# A minibinder along the strand edges of a DUF6941 protein

A tryptophan lies near one end of the site on this DUF6941 family protein from Roseobacteraceae, on a β-strand whose backbone is available for pairing. A second strand and a short helix complete the surface facing our 64-residue minibinder. All structures here are computed, and the effects on binding are estimates that no experiment has tested.

Target sequence: MNSEAYGTTLFCDDIRNENNGKLILVGCYTNEMNFSGPAPGMLPTFAALVNLRVPRDVEFSKIKLVVVKQLTSEREEIFKTEIEVTKEQREQAFSAVEHEKPEDQILAMTFPLSWTPLPIKEEGLIKVRAYLDDKIKLRLGALKINFPKADIEAESAAQT

Starting binder: SQTIDQTIDIRVGNGPSIRISIRIEIDDDGDETIETEVSSDDDDDSFFSFFGLILLNIKFFVKN

Backbone model:
Amino acid sequence: MNSEAYGTTLFCDDIRNENNGKLILVGCYTNEMNFSGPAPGMLPTFAALVNLRVPRDVEFSKIKLVVVKQLTSEREEIFKTEIEVTKEQREQAFSAVEHEKPEDQILAMTFPLSWTPLPIKEEGLIKVRAYLDDKIKLRLGALKINFPKADIEAESAAQT
Amino acid sequence: SQTIDQTIDIRVGNGPSIRISIRIEIDDDGDETIETEVSSDDDDDSFFSFFGLILLNIKFFVKN
């Protein structure tokens, strides 16, 4: 199997730290977020636990992590970070684990992210993307945002 | 106003972790204040040196 970078995202309402170093994920979403009232909405808090794993033999000099609010009428990057690492820095870091099995020689990055608050004005998606050297694109997850359709149906019926 | 909290937990292999915690506060005028904290599970100088260089190369962007 060829080595590839990979990752996951778990979306939730909040991330809290325990004093033993563990995380508490509160209000985890599966596939979608469903607002109980009409747009626009406001999340008092919103969080994403992003995991990224880059095996040693995947070459890169830059990692970019982007969280995008992709709504019907707009696209907004609500978080972006770039991390640059030289080849020498990578080799130095991995030299300390040279004795480990090759499949365990992985750069593991975990990004607990939160926003307080997060406005959501309309339906769409929250997407998490990572890029290695601006060319290898990783789709780390997406969360669909829904609002009740009662106002839309009532408006359409009145026009018809 | 908005607060964005990020922690970056970085580990290579089964080595120790380093944690970089960043808080971005955006006031009603759109002005940003950034606070950064770094901690490590170990005193390995070579591993900490790697993370020190990462801090210099981390860029954060807020929306709009």
């Amino acid at each position: 199997m060829n080595s590839e970078a990979y990752g996951t995202t778990l979306f939730c309402d909040d991330i809290r730290n325990e004093n033993n170093g563990k995380l508490i994920l509160v209000g985890c979403y599966t596939n979608e977020m469903n607002f109980s009232g009409p747009a626009p909405g406001m999340l008092p808090t919103f969080a994403a636990l992003v995991n990224l794993r880059v095996p040693r033999d995947v070459e890169f000099s830059k990692i970019k992590l982007v969280v995008v609010k992709q709504l019907t009428s707009e696209r907004e990057e609500i978080f972006k970070t770039e991390i640059e690492v030289t080849k020498e820095q990578r080799e130095q870091a991995f030299s300390a684990v040279e004795h480990e099995k090759p499949e365990d020689q992985i750069l593991a990055m975990t990004f607990p992210l939160s926003w307080t608050p997060l406005p959501i004005k309309e339906e769409g998606l929250i997407k998490v993307r990572a890029y290695l050297d601006d060319k290898i694109k990783l789709r780390l997850g997406a969360l669909k945002i829904n609002f009740p359709k009662a106002d839309i149906e009532a408006e359409s019926a009145a026009q018809t | 106003s908005q607060t964005i909290d990020q922690t970056i937990d970085i580990r290579v292999g089964n080595g120790p972790s380093i944690r970089i915690s960043i808080r971005i506060e955006i006031d009603d005028d759109g002005d940003e204040t950034i606070e950064t904290e770094v901690s490590s599970d170990d005193d390995d100088d070579s591993f900490f040196s790697f993370f020190g260089l990462i801090l210099l190369n981390i860029k954060f962007f807020v929306k709009n």

The binder's first strand pairs with the target from Ile106 to Thr116, laying Ile4 on the target's Trp115, Ile8 on Phe111 and Ile10 on Met109. Its fourth strand pairs with the target's Lys80 to Glu82, while its helix covers the target around Val85, Gln89 and Ala93. Every mutation is in the binder, and each candidate is compared with the reference, the best design so far.

## Candidate 1

When you put leucine in place of Ile58, predicted affinity holds. This loop residue only grazes the target's Thr81, Glu82 and Ile83 as isoleucine, whereas leucine settles against Ile83. The binder's Ile54 meanwhile leaves the target's Val85, so one hydrophobic contact may simply replace another. The starting design remains the reference.

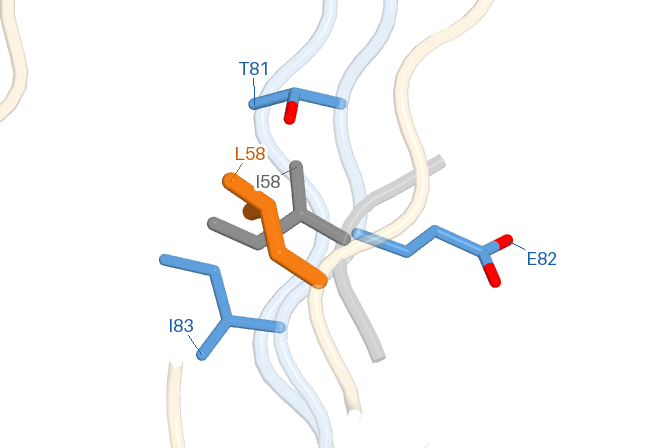
Leucine in place of Ile58 beside the target's Thr81, Glu82 and Ile83, with the old side chain gray, the new one orange and target residues blue. Here and below, any dashes link polar atoms that lie close in one sampled model; the discussion ignores those that don't recur across predictions.

## Candidate 2

With tryptophan in place of Val12, glutamate in place of Lys59 and histidine in place of Phe60, the binder is predicted to bind about as tightly. Tryptophan keeps the contacts with the target's Ala93 and Phe94 and reaches Leu107. Glu59 shifts its backbone bonding to the target's Lys80 and forms a salt bridge with it. However, His60 hardly meets the target's Phe79, and the binder's helix loses packing on Ile83, Val85 and Gln89. Gains and losses plausibly cancel, and nothing is kept.

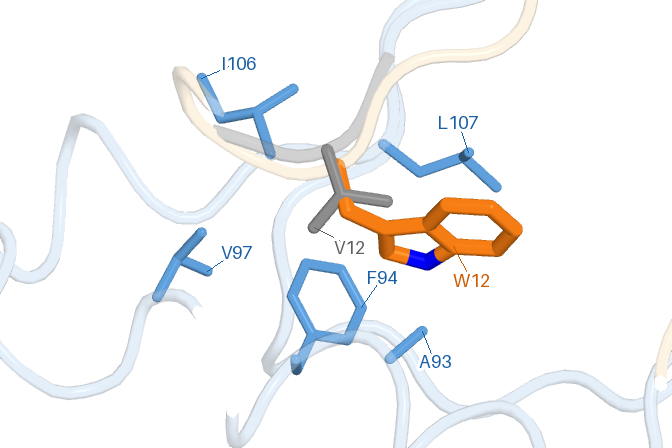
Tryptophan in place of Val12, with the target's Ala93, Phe94 and Leu107.

## Candidate 3

Serine in place of Phe61 seems not to matter for modeled binding. This strand residue holds the target's Lys80 through backbone hydrogen bonding, which serine supplies equally well. Elsewhere, the binder's Asn57 gains hydrogen bonds to the target while its helix loses some packing. The reference stands.

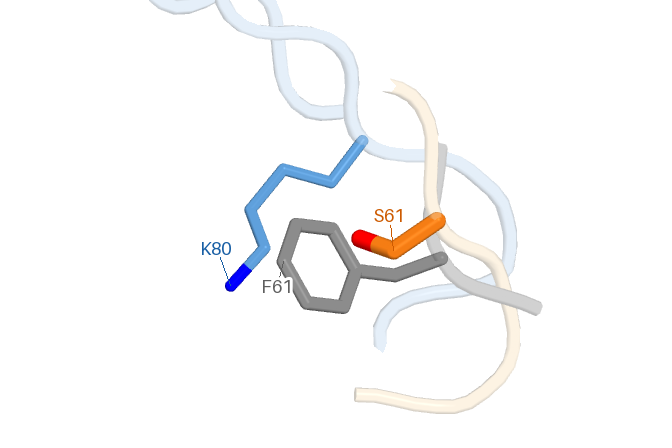
Serine in place of Phe61, next to the target's Lys80.

## Candidate 4

For this binder, methionine in place of Ser1, isoleucine in place of Arg11 and isoleucine in place of Phe50 severely hinder predicted binding. No reliable complex emerges, so there are no new contacts to read. In the reference, Ser1 is peripheral, Arg11 pairs with the backbone of the target's Ala108, and Phe50 spans Val85, Gln89 and Ala93. Losing that broad ring is a reasonable suspicion, but these discarded mutations cannot be judged separately.

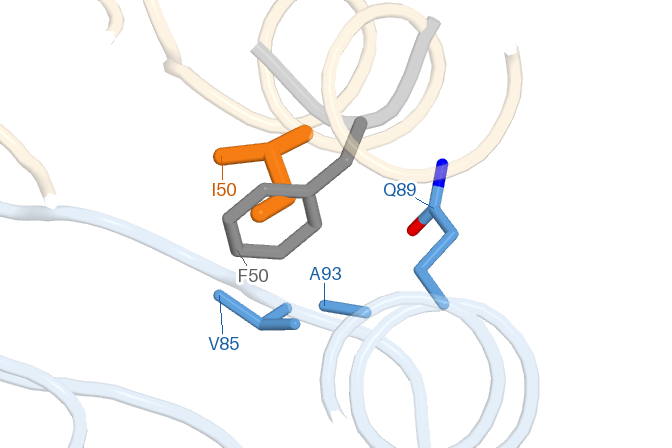
Isoleucine in place of Phe50, with the target's Val85, Gln89 and Ala93.

## Candidate 5

In the variant with methionine in place of Phe47, the binder's computed hold is essentially unchanged. Neither side chain makes lasting contact with the target from this helix position, which probably explains the indifference. Phenylalanine stays.

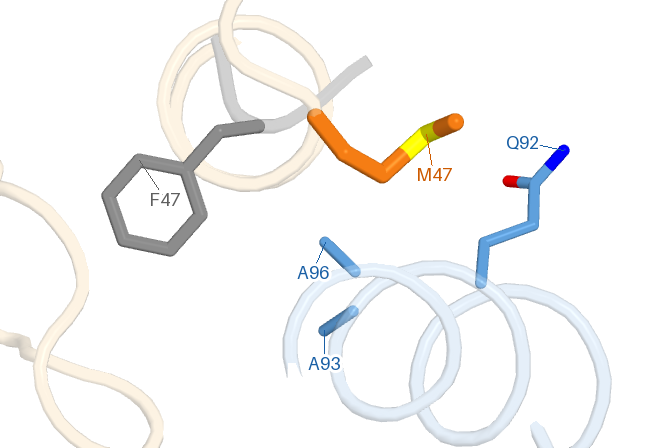
Methionine in place of Phe47, near the target's Gln92, Ala93 and Ala96.

## Candidate 6

The prediction for alanine in place of Leu53, leucine in place of Ile58 and valine in place of Phe60 is a gain in binding. Ala53 gives up the helix's packing on the target's Gln89, Leu58 meets Ile83, and Val60, well suited to a strand, keeps Phe79 while releasing Thr81. The binder's Phe47 now rests on the target's Ala93 and Ala96, and Ile4 reaches Phe79.

Smaller side chains may let the binder seat differently. Leu58 alone was neutral, but the contributions within this combination are unresolved. All three mutations enter the new reference.

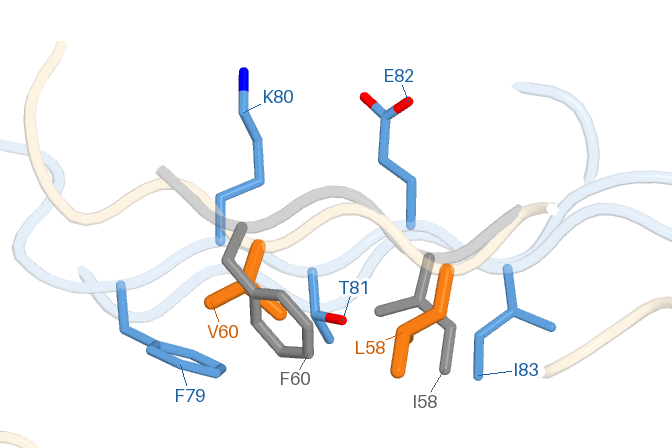
Valine in place of Phe60 and leucine in place of Ile58, along the target's Phe79 to Ile83.

## Candidate 7

When you put arginine in place of Gln2, glutamate in place of Asp5 and alanine in place of Phe61, predicted affinity falls. Arg2 loses glutamine's hydrogen bond to the backbone of the target's Pro117. Glu5 preserves pairing with Ser114. Ala61 keeps its backbone bond to Lys80 but sheds the packing that Phe61 now makes on the target's Lys80 and Glu82. Either loss could contribute, and the set is dropped.

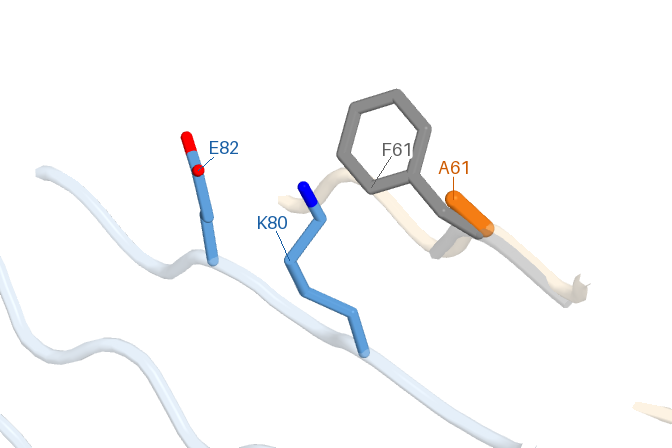
Alanine in place of Phe61, with the target's Lys80 and Glu82.

## Candidate 8

With valine in place of Ile4, glutamine in place of Ile8 and lysine in place of Arg11, the binder is expected to bind far less tightly. Val4 still touches the target's Trp115 but no longer Phe79, and Lys11 keeps the pairing with Ala108. Gln8 remains against the target's Phe111, putting an amide where a hydrocarbon lay. Burying that polar group could be costly, although it is not tested alone. The reference is retained.

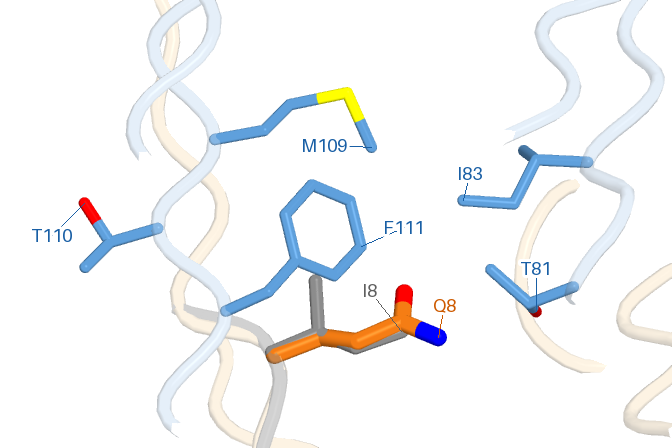
Glutamine in place of Ile8, among the target's Ile83, Met109 and Phe111.

## Candidate 9

Proline in place of Asp5, leucine in place of Gln6 and lysine in place of Ala53 together seem to hurt modeled binding badly. Proline has no backbone NH to donate, and pairing with the target's Ser114 disappears, along with the neighboring bonds to Thr116 and Pro117. Leu6 keeps the target's Phe79 but loses Leu113, while Lys53 only brushes Gln89. A strand frayed by proline is the likeliest reading, though not proven. None is carried forward.

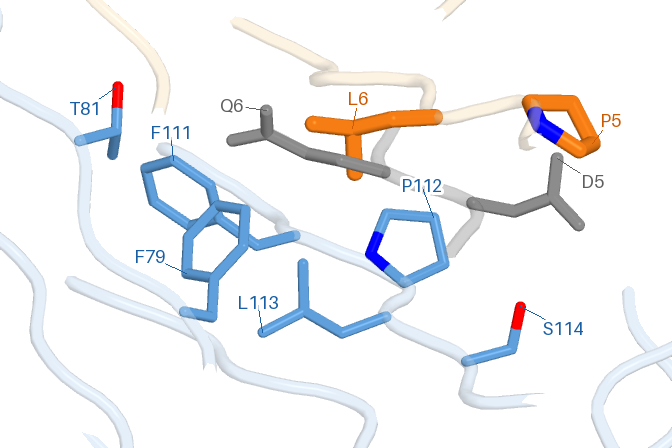
Leucine in place of Gln6 and proline in place of Asp5, near the target's Phe79, Leu113 and Ser114.

## Candidate 10

For this binder, glutamate in place of Thr7 is predicted to be neutral. Both residues bond to the backbone of the target's Pro112 and pack against it, so the added charge appears tolerable. Threonine stays.

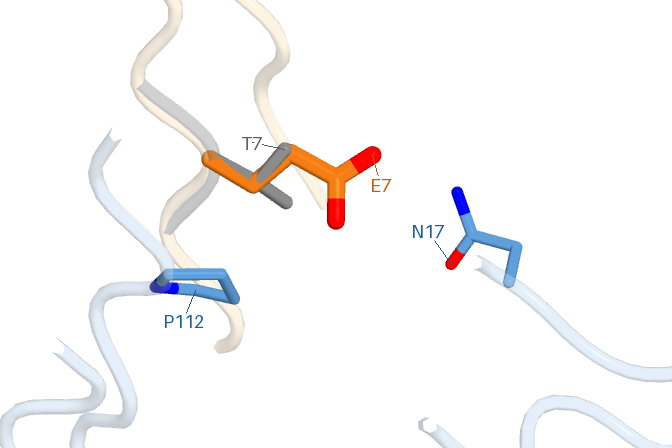
Glutamate in place of Thr7, with the target's Asn17 and Pro112.

## Candidate 11

In the variant with serine in place of Phe61, now made on the current reference, the computed hold is again about the same. Packing on the target's Lys80 and Glu82 goes, while the backbone bond to Lys80 survives. The ring therefore looks dispensable, which shifts suspicion in candidate 7 toward the other mutations. The reference is unchanged.

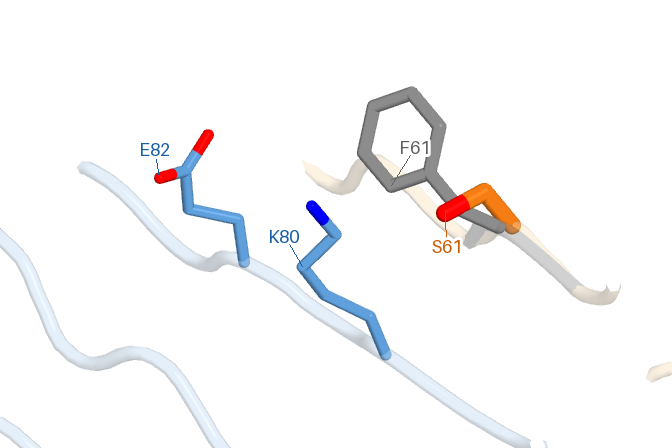
Serine in place of Phe61, beside the target's Lys80 and Glu82.

## Candidate 12

The prediction for asparagine in place of Gln2 is a loss of binding. Asparagine offers the same amide on a side chain one methylene shorter, and the hydrogen bond to the backbone of the target's Pro117 is gone. Arginine missed it too, suggesting that both reach and end group matter here. Glutamine is kept.

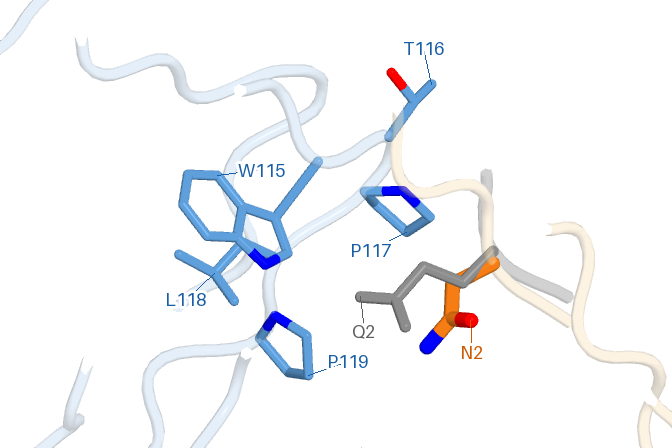
Asparagine in place of Gln2, near the target's Thr116 and Pro117.

## Candidate 13

When you put tyrosine in place of Thr7, tyrosine in place of Gly13 and leucine in place of Val62, predicted affinity falls sharply. The complex cannot be modeled with confidence. In the reference, Thr7 pairs with the target's Pro112, Val62 skims Ile78, and Gly13 bonds to Ile106 as the first strand gives way to a loop. That spot may need glycine's small size or flexibility, but this rejected combination cannot establish it.

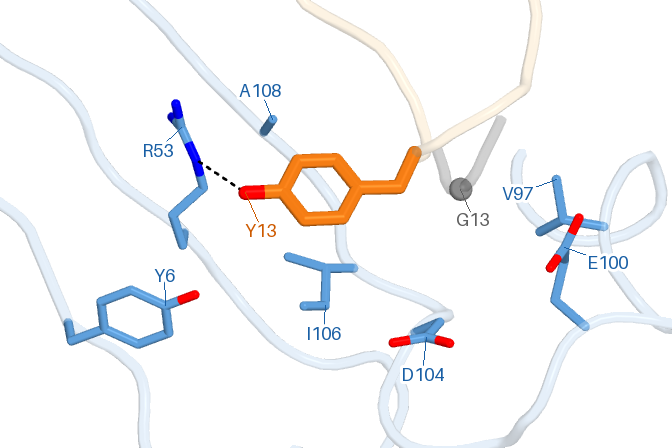
Tyrosine in place of Gly13, with the target's Val97, Glu100 and Ile106.

## Candidate 14

With methionine in place of Ile4, tyrosine in place of Phe47 and tyrosine in place of Phe61, the binder is expected to bind much more weakly. Met4 actually adds a contact with the target's Leu113, and Tyr61 loses only its packing on Glu82. Tyr47 retains the target's Ala96 but leaves Ala93 and Val97, perhaps because a hydroxyl suits that nonpolar patch poorly. The contacts do not fully explain so large a drop, and the reference stands.

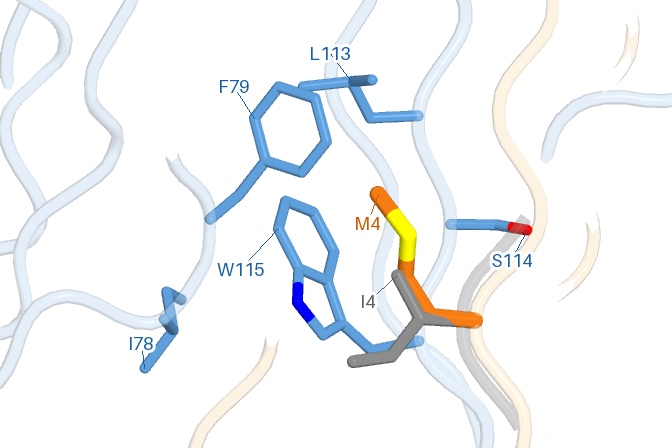
Methionine in place of Ile4, against the target's Phe79, Leu113 and Trp115.

## Candidate 15

Tyrosine in place of Lys63 seems to make little difference to modeled binding. Lysine only approaches the target's Glu77, whereas tyrosine forms a backbone hydrogen bond with it. That extra bond near the binder's terminus brings no evident benefit, and lysine stays.

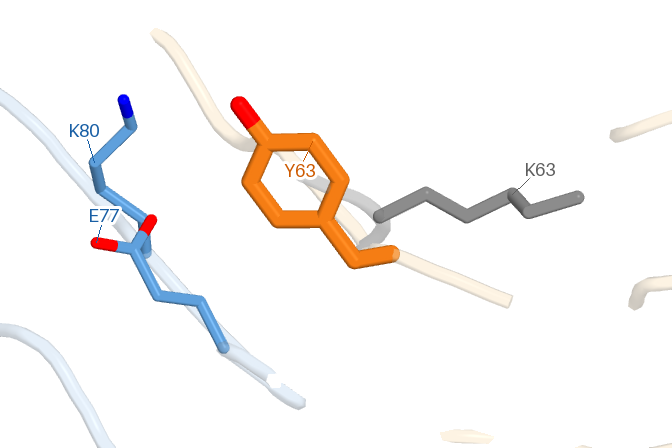
Tyrosine in place of Lys63, near the target's Glu77 and Lys80.

## Candidate 16

For this binder, alanine in place of Gln6 helps predicted binding. Alanine still packs on the target's Phe79 but gives up Leu113. The binder's Ile4 also leaves Phe79, Asn57 loses a hydrogen bond to the target's Glu84, and Lys63 gains backbone pairing with Glu77. A similar bond did little in candidate 15, so the benefit may instead come from removing a bulky polar group from hydrophobic surroundings. This becomes the reference.

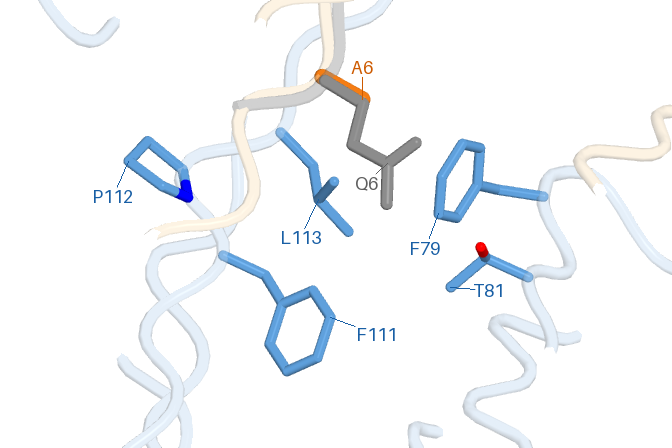
Alanine in place of Gln6, with the target's Phe79, Phe111 and Leu113.

## The resulting design

Candidate 16 is the best overall, with a confidently modeled interface and much better predicted binding than the start. It carries Ala6, Ala53, Leu58 and Val60.

Final binder: SQTIDATIDIRVGNGPSIRISIRIEIDDDGDETIETEVSSDDDDDSFFSFFGAILLNLKVFVKN

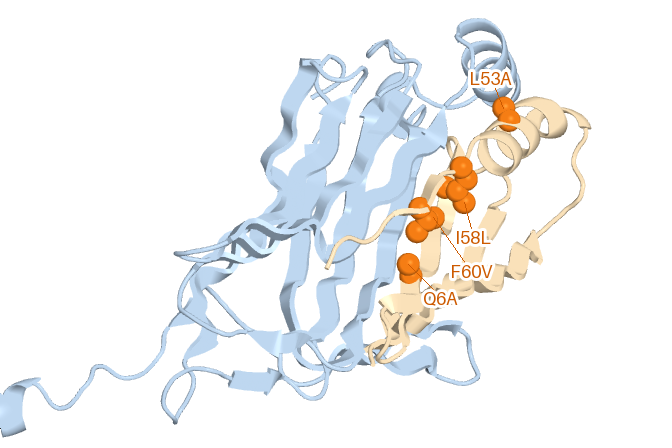
The whole final complex, with the target pale blue, the binder pale orange and the side chains that differ from the start as orange spheres.

## What this target wants

The predictions favor backbone pairing on both target strands, from Ile106 to Thr116 and around Lys80 to Glu82. The binder's first strand should present hydrophobic side chains at positions 4, 8, 10 and 12, facing the target's Trp115, Phe111, Met109 and Phe94 respectively. Glutamine suits position 2, where it reaches the target's Pro117, and alanine suits position 6, against Phe79.

On the binder's helix, the favored design covers the target's nonpolar patch from Ile83 to Val97 with Phe47, Phe50 and Ile54, and it combines a small Ala53 with Leu58 and Val60 nearby. Binder positions 7, 61 and 63 tolerate the single mutations tried, probably because their backbones do most of the work.

The clearest thing to avoid is shortening Gln2. Proline within the first strand, a polar residue at position 8, bulk at Gly13 and replacement of either helix ring, by tyrosine at 47 or isoleucine at 50, also warrant caution, though each appears only alongside other mutations in candidates predicted to bind far worse.